Interviewer: The target is cytidine deaminase from sordariomyceta, with this sequence: MSPSAAAAAAAAAATRTGPPILSSASDSDVSQTCAAHGLTRAEFDALREQAQANKARAYCPYSNFRVGAALLAGDGALVGGANVENASYPVTTCAERVAFGRAVTDGHHRAGFRAVAIATDLASPGSPCGMCRQCIREFCDLSVPIIMFDKDSNFCVLKLEELLPLSFGPDELGVPDPSKPRGGKA

The starting minibinder is: SDEGLSPEEKAVFFRMRIATNMMRDHAATLEEVREHLEDLYPDYPHLIVSALEEFVEQQAAEAANQ

Backbone model:
């Protein structure tokens, strides 16, 4: 089997069974995740803590299903969100989209985003919905880690490219990457 | 027409559907959905059964389309 075919088979198997579930209580699991995705342990812990805490900020009287989110920007900012439901359910705004709305209006997109975390009350790690995957695609590199915590902070990690293959993004429309600083000044 | 549900029961069932759809979108399992609904709506077991049947049907439909 060619390397490309082996990679495709591995991706299909991962989709079928999902990525391995890791534990926040395992120093090895956390250390390996941080090393793989360029995060410090403090940054990982902050993402976990904020995503879990933001569940309490949800407005979800219709589903009673809480989702919290946390974004780590390149400038060090941690921006949270939680789902905000609407009686007309298609108007509902998911936690990730709330977080990105806040981050962008506060200008943090200019520094780029280094990680996206979500947390749910499920007994196993949940995943972002399709609209939220596309929202992440607008502002983040395809390599951005998406960390998905369950109620006990067990987690899975996938890169955006693994959740949204062959995705459509700003570069397809000839627009400068919104995560890049203008003028190149640091 | 009405399926024999009171206005309260219709509202509860509608909320059950919202919850099951949201949870399915986040890859929740049948058991996780059942536990969620039983915790929130212990007094509506017949509605829970109906909501779980819809969840299973939606999962099967999604599997058939893959």
């Amino acid at each position: 089997m060619s390397p490309s075919a082996a990679a495709a088979a591995a991706a299909a198997a991962a989709t079928r069974t999902g990525p391995p579930i890791l534990s926040s209580a395992s120093d090895s699991d956390v250390s390996q995740t941080c090393a793989a995705h360029g995060l410090t342990r403090a940054e990982f812990d902050a993402l976990r803590e904020q995503a879990q805490a933001n569940k309490a900020r949800a407005y979800c009287p219709y589903s009673n299903f809480r989702v919290g989110a946390a974004l780590l920007a390149g400038d060090g900012a941690l921006v949270g969100g939680a789902n905000v439901e609407n009686a007309s359910y298609p108007v509902t705004t998911c936690a990730e989209r709330v977080a990105f709305g806040r981050a962008v209006t506060d200008g943090h997109h200019r520094a780029g985003f280094r990680a996206v975390a979500i947390a749910t009350d499920l007994a196993s790690p949940g995943s972002p919905c399709g609209m939220c995957r596309q929202c992440i695609r607008e502002f983040c590199d395809l390599s951005v880690p998406i960390i998905m915590f369950d109620k006990d902070s067990n987690f899975c990690v996938l890169k955006l490219e693994e959740l949204l293959p062959l995705s459509f993004g700003p570069d397809e429309l000839g627009v400068p990457d919104p995560s890049k600083p203008r003028g190149g000044k640091a | 027409s009405d399926e024999g549900l009171s206005p309260e029961e219709k509202a509860v069932f509608f909320r059950m559907r919202i919850a099951t759809n949201m949870m399915r979108d986040h890859a929740a399992t049948l058991e996780e959905v059942r536990e969620h609904l039983e915790d929130l709506y212990p007094d509506y077991p017949h509605l829970i059964v109906s909501a779980l049947e819809e969840f299973v049907e939606q999962q099967a439909a999604e599997a058939a389309n893959q």

Designer: The structures and binding effects here may be plausible, but all are computed rather than measured.

Interviewer: Binder Asn21, in the first helix, has no steady contact with the target. Does N21L weaken or strengthen predicted binding?

Designer: It weakens it greatly, so Asn21 stays. The design has no reliable bound pose, and the old contacts don't explain why.

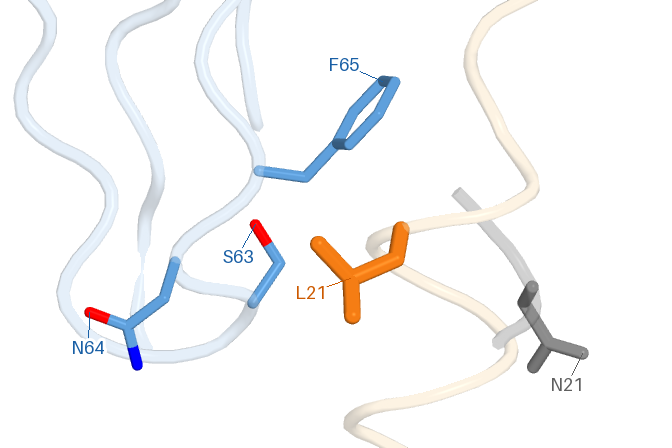
N21L laid onto the earlier pose near target Ser63, Asn64 and Phe65, with the old side chain gray, the new one orange and target residues blue. Throughout, dashed lines are the polar contacts of just the one model drawn; a bond that most other predictions lack is treated as absent in the text.

Interviewer: I18F/N21L pairs that mutation with one at binder Ile18, which rests against target Tyr62, Ser63 and Tyr89. Does it lose or gain affinity?

Designer: It loses much predicted affinity, again with no trustworthy pose. N21L does that alone, so this says little about Phe18.

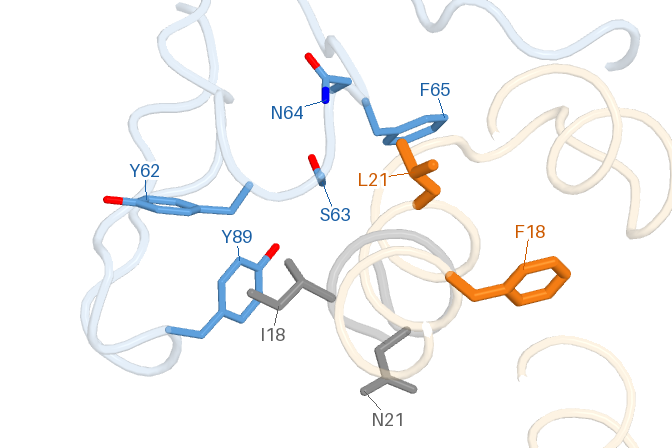
I18F/N21L laid onto the earlier pose near target Tyr62, Ser63, Asn64, Phe65 and Tyr89.

Interviewer: Binder Glu32, in the second helix, touches target Leu122 and Ala123, and hydrogen-bonds to Ser124 and the backbones of Ala123 and Ser124. Characterise the outcome of E32W.

Designer: Predicted binding is severely impaired, and no convincing pose emerges. A bulky indole probably cannot replace a carboxylate that accepts several hydrogen bonds from this loop.

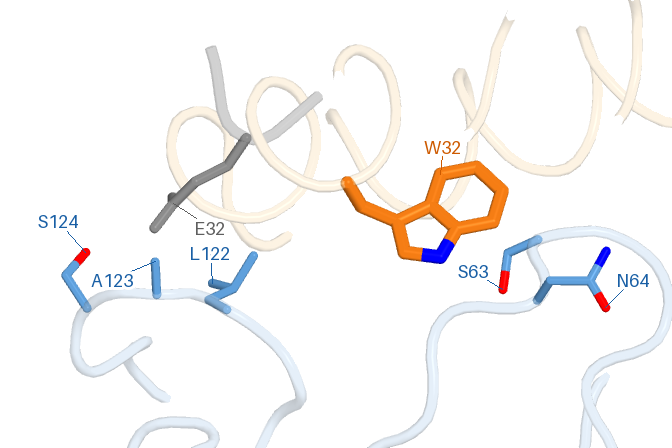
E32W laid onto the earlier pose near target Leu122, Ala123 and Ser124.

Interviewer: Binder Gln58, in the third helix, makes no lasting target contact. Does Q58A weaken or strengthen binding?

Designer: It strengthens predicted binding, giving the best design so far, so Ala58 carries forward. It makes no lasting contact either. Alanine favors helices and may steady the fold, but the contacts offer no explanation.

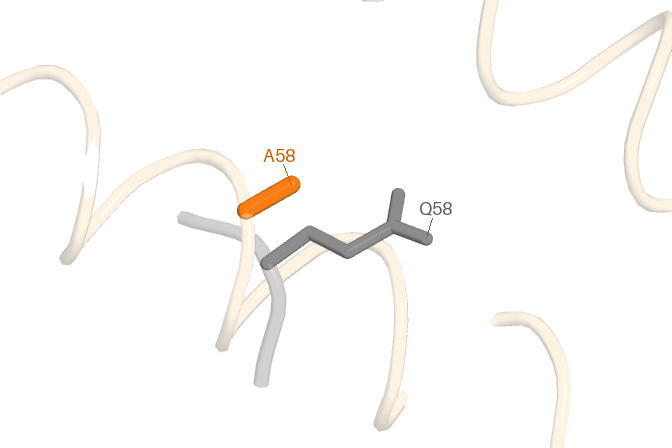
Q58A, with no target residue close enough to draw.

Interviewer: Binder Ala19, in the first helix, sits against target Ser63. Does A19V lose or gain affinity relative to the best design so far?

Designer: It loses predicted affinity. Val19 still touches Ser63, and binder Met22 reaches target Glu85, but binder Arg15 leaves target Tyr62 and binder Ile18 leaves Ser63. The branched side chain may nudge the helix off this loop.

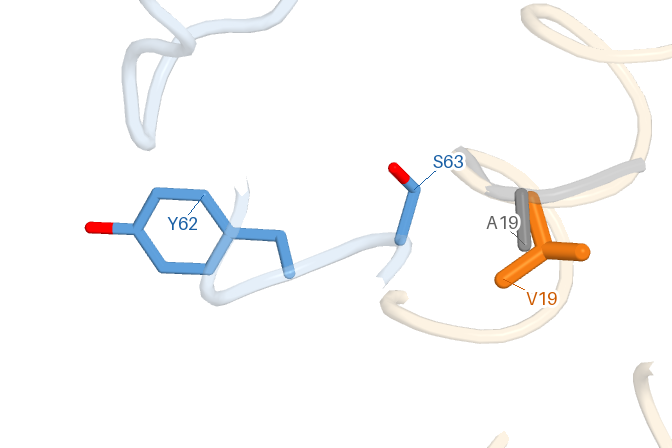
A19V beside target Tyr62 and Ser63.

Interviewer: Binder His26, late in the first helix, lies against target Phe65 and Val67, and its backbone hydrogen-bonds to that of target Ser127. How would you characterise H26L?

Designer: Modelled binding is badly impaired. Leu26 keeps Phe65 and the backbone bond but trades Val67 for target Thr120. Binder Arg15 gains a hydrogen bond to the target's Pro61 backbone, while binder Ile18 and His36 lose their packing on target Ser63 and Asn64, respectively. The flat ring seems to seat the binder better than leucine does.

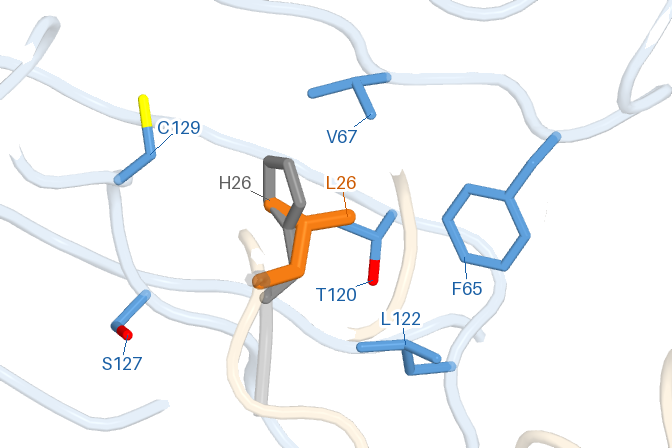
H26L among target Phe65, Val67, Thr120, Leu122 and Ser127.

Interviewer: Binder Ala28, in the loop after the first helix, touches target Leu122. Does A28L weaken or strengthen binding?

Designer: It weakens predicted binding sharply, leaving no dependable pose. There is probably too little room for a larger side chain.

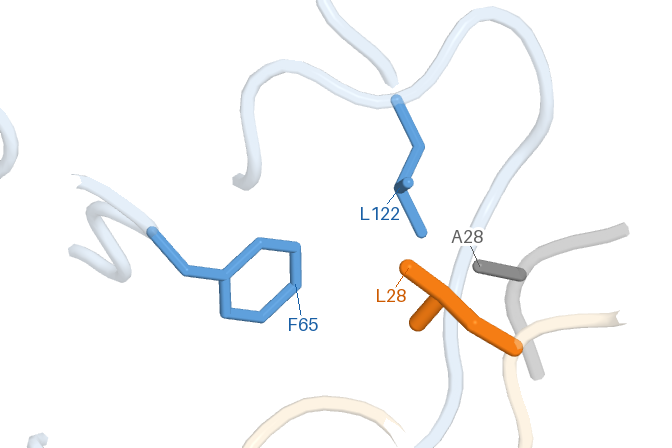
A28L beside target Phe65 and Leu122.

Interviewer: Binder Asp25 touches target Cys129, and neighboring His26 has the contacts just described. Is affinity lost or gained with D25N/H26D?

Designer: Much predicted affinity is lost, and the pose is uncertain. Aspartate likely suits the greasy Phe65 and Val67 poorly, and losing the ring would fit the H26L result. Still, the two mutations' effects can't be separated.

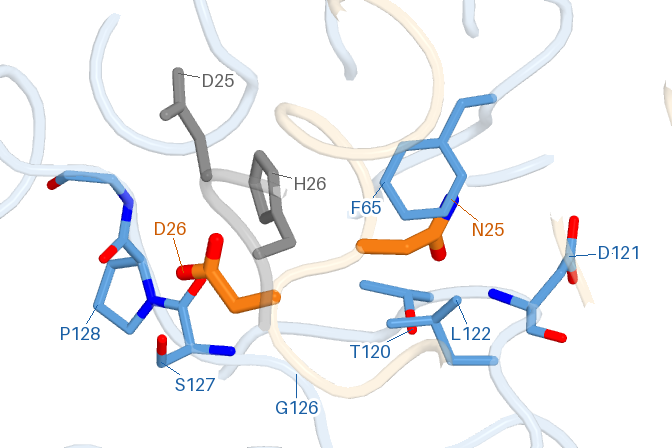
D25N/H26D laid onto the earlier pose near target Phe65, Leu122, Ser127 and Cys129.

Interviewer: Characterise I18F without N21L, where the binder's isoleucine contacts target Tyr62, Ser63 and Tyr89.

Designer: Predicted binding improves, and Phe18 joins Ala58 in the best design so far. It keeps all three contacts and adds target Glu85, while binder Met22 shifts from target Phe65 to Ser63. The broader ring probably fills the space by the two tyrosines better. This also points to N21L as the trouble in the earlier pair.

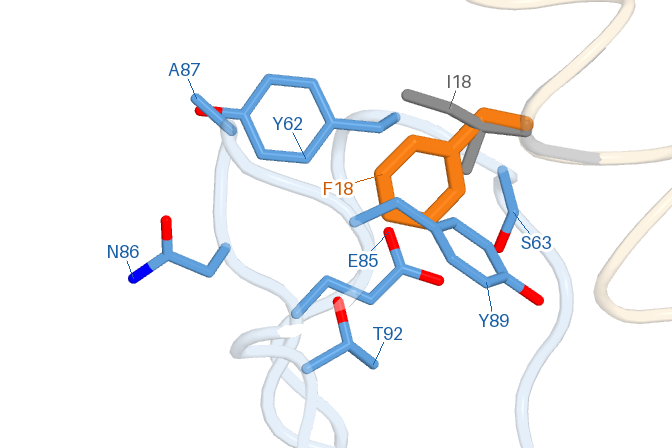
I18F, with the old binder laid onto the new pose, near target Tyr62, Ser63, Glu85 and Tyr89.

Interviewer: Binder Val56, in the third helix, has no persistent target contact. Does V56L weaken or strengthen binding?

Designer: Neither; predicted binding is about steady, and Val56 stays. Leucine makes no persistent contact either, so this looks like a tolerated hydrophobic swap.

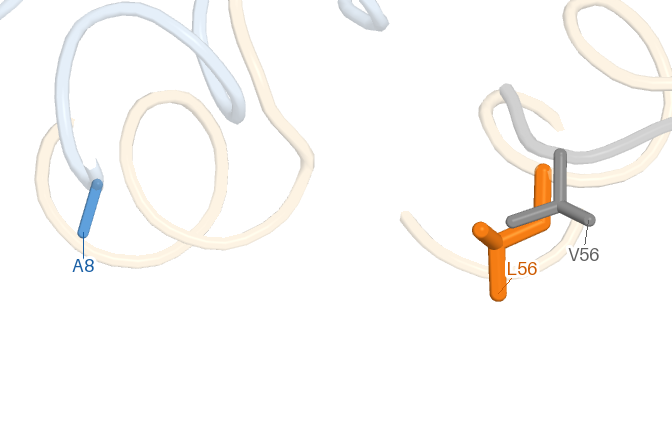
V56L near target Ala8.

Interviewer: Binder His36, in the second helix, hydrogen-bonds to the backbone of target Ser63 and leans on Asn64. Does H36N lose or gain affinity?

Designer: It loses a great deal of predicted affinity. Asn36 only grazes Ser63. Asparagine can form hydrogen bonds too, but probably lacks the reach and ring surface needed here.

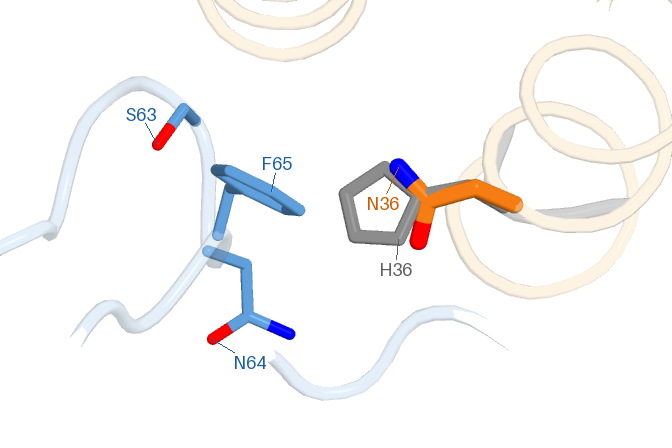
H36N beside target Ser63, Asn64 and Phe65.

Interviewer: Binder Phe13, in the first helix, has no stable target contact, and binder Ala27, in the loop, just brushes target Ser127. Characterise F13L/A27G.

Designer: Modelled binding improves, and both mutations enter the best design so far. Leu13 still has no stable contact and Gly27 still brushes Ser127, but binder Phe18 now also reaches target Asn86. Glycine may ease the turn out of the helix, though neither mutation can be credited individually.

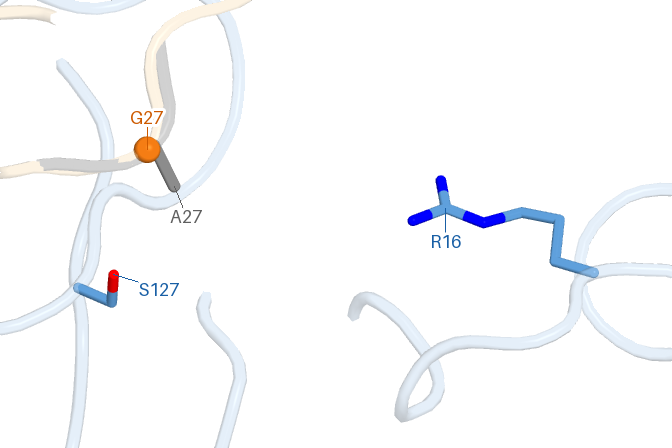
A27G, from the F13L/A27G design, with target Arg16 and Ser127.

Interviewer: Binder Arg24, in the first helix, has no regular contact with the target. Does R24M weaken or strengthen binding?

Designer: Neither; the prediction holds about level, so Arg24 stays. Met24 makes no regular contact. Binder Glu32 loses its hydrogen bond to the target's Ala123 backbone, suggesting that this one bond can be spared.

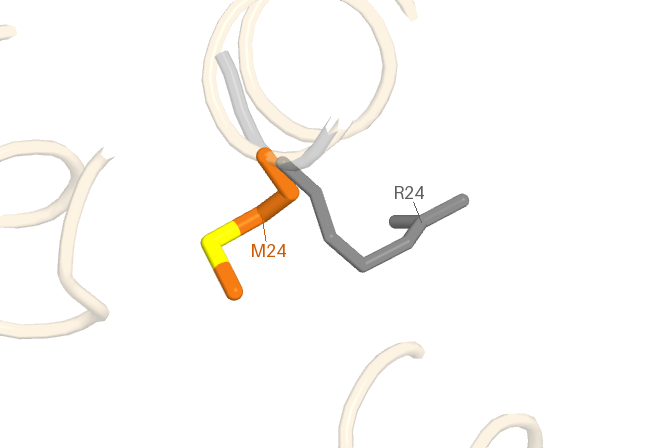
R24M, with no target residue close enough to draw.

Interviewer: Binder Ala28 still touches target Leu122. Does A28F lose or gain affinity?

Designer: It loses predicted affinity heavily. Phe28 touches target Phe65, Leu122, Pro125 and Gly126, binder Met23 reaches Leu122, and binder His26 gains a backbone hydrogen bond to target Ser127. But His26 loses target Val67, and binder Glu32 loses Leu122 and its bond to the target's Ala123 backbone. As with leucine, bulk here probably crowds the interface, and the added contacts don't compensate.

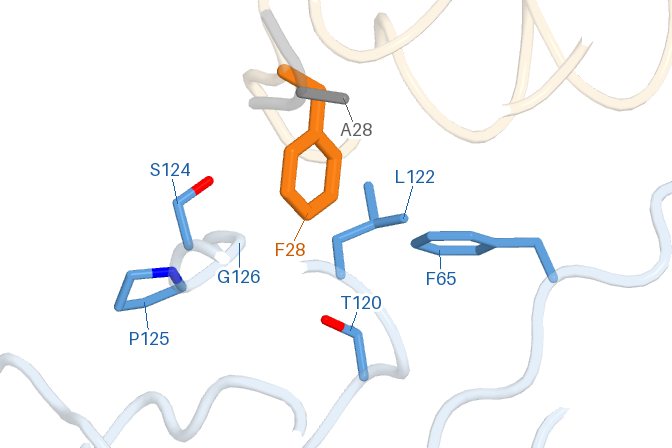
A28F among target Phe65, Leu122, Pro125 and Gly126.

Interviewer: Binder Arg34, in the second helix, makes no steady target contact. Characterise R34A.

Designer: Predicted binding is essentially unchanged, and Arg34 stays. Ala34 makes no steady contact either, so this side chain seems to matter little to the interface.

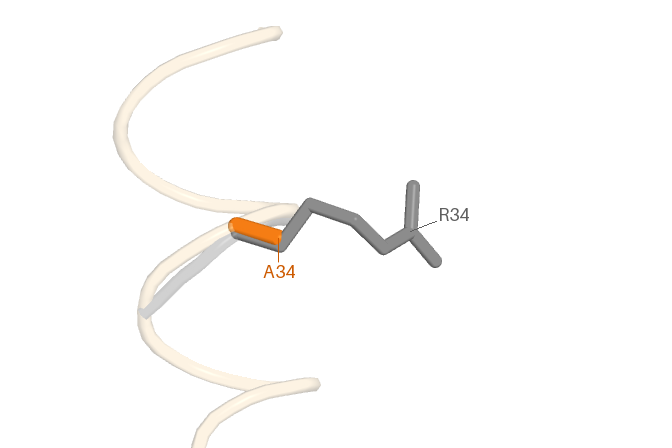
R34A, with no target residue close enough to draw.

Interviewer: Which design is best overall?

Designer: The one carrying F13L/I18F/A27G/Q58A, predicted to bind far better than the start, with a confidently modelled interface. Its sequence is: SDEGLSPEEKAVLFRMRFATNMMRDHGATLEEVREHLEDLYPDYPHLIVSALEEFVEAQAAEAANQ

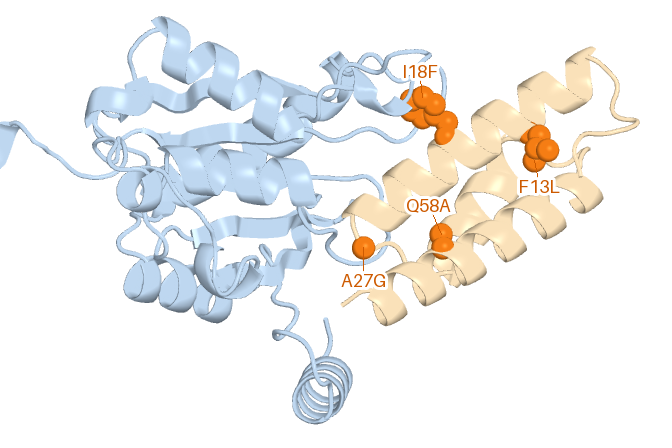
The final complex, with the target pale blue, the binder pale orange and the side chains that differ from the start as orange spheres.

Interviewer: What does this target want from a binder?

Designer: The predictions favor a first helix laid along the target's Tyr62 to Val67 loop and Tyr89. Binder position 18 prefers an aromatic ring, which reaches target Tyr62, Ser63, Glu85, Asn86 and Tyr89. Around it, binder Phe14 and Arg15 cover Tyr62, while binder Asn21, Met22 and Asp25 meet Tyr89, the latter two with hydrogen bonds. Binder Met23 touches target Phe65.

They also favor histidine at binder position 26, against target Phe65 and Val67, and at 36, bonding to the target's Ser63 backbone and sharing Asn64 with binder Leu40. Glutamate at binder position 32 suits the hydrogen-bond donors of target Ala123 and Ser124. Binder positions 19 and 28 do best with small alanine, against target Ser63 and Leu122, respectively.

Ala58 helps without steady contact, as does the pair of Leu13 and Gly27, and binder positions 24, 34 and 56 tolerate the swaps tried. The predictions argue against enlarging 19 or 28, replacing either histidine, or putting tryptophan at 32 or leucine at 21.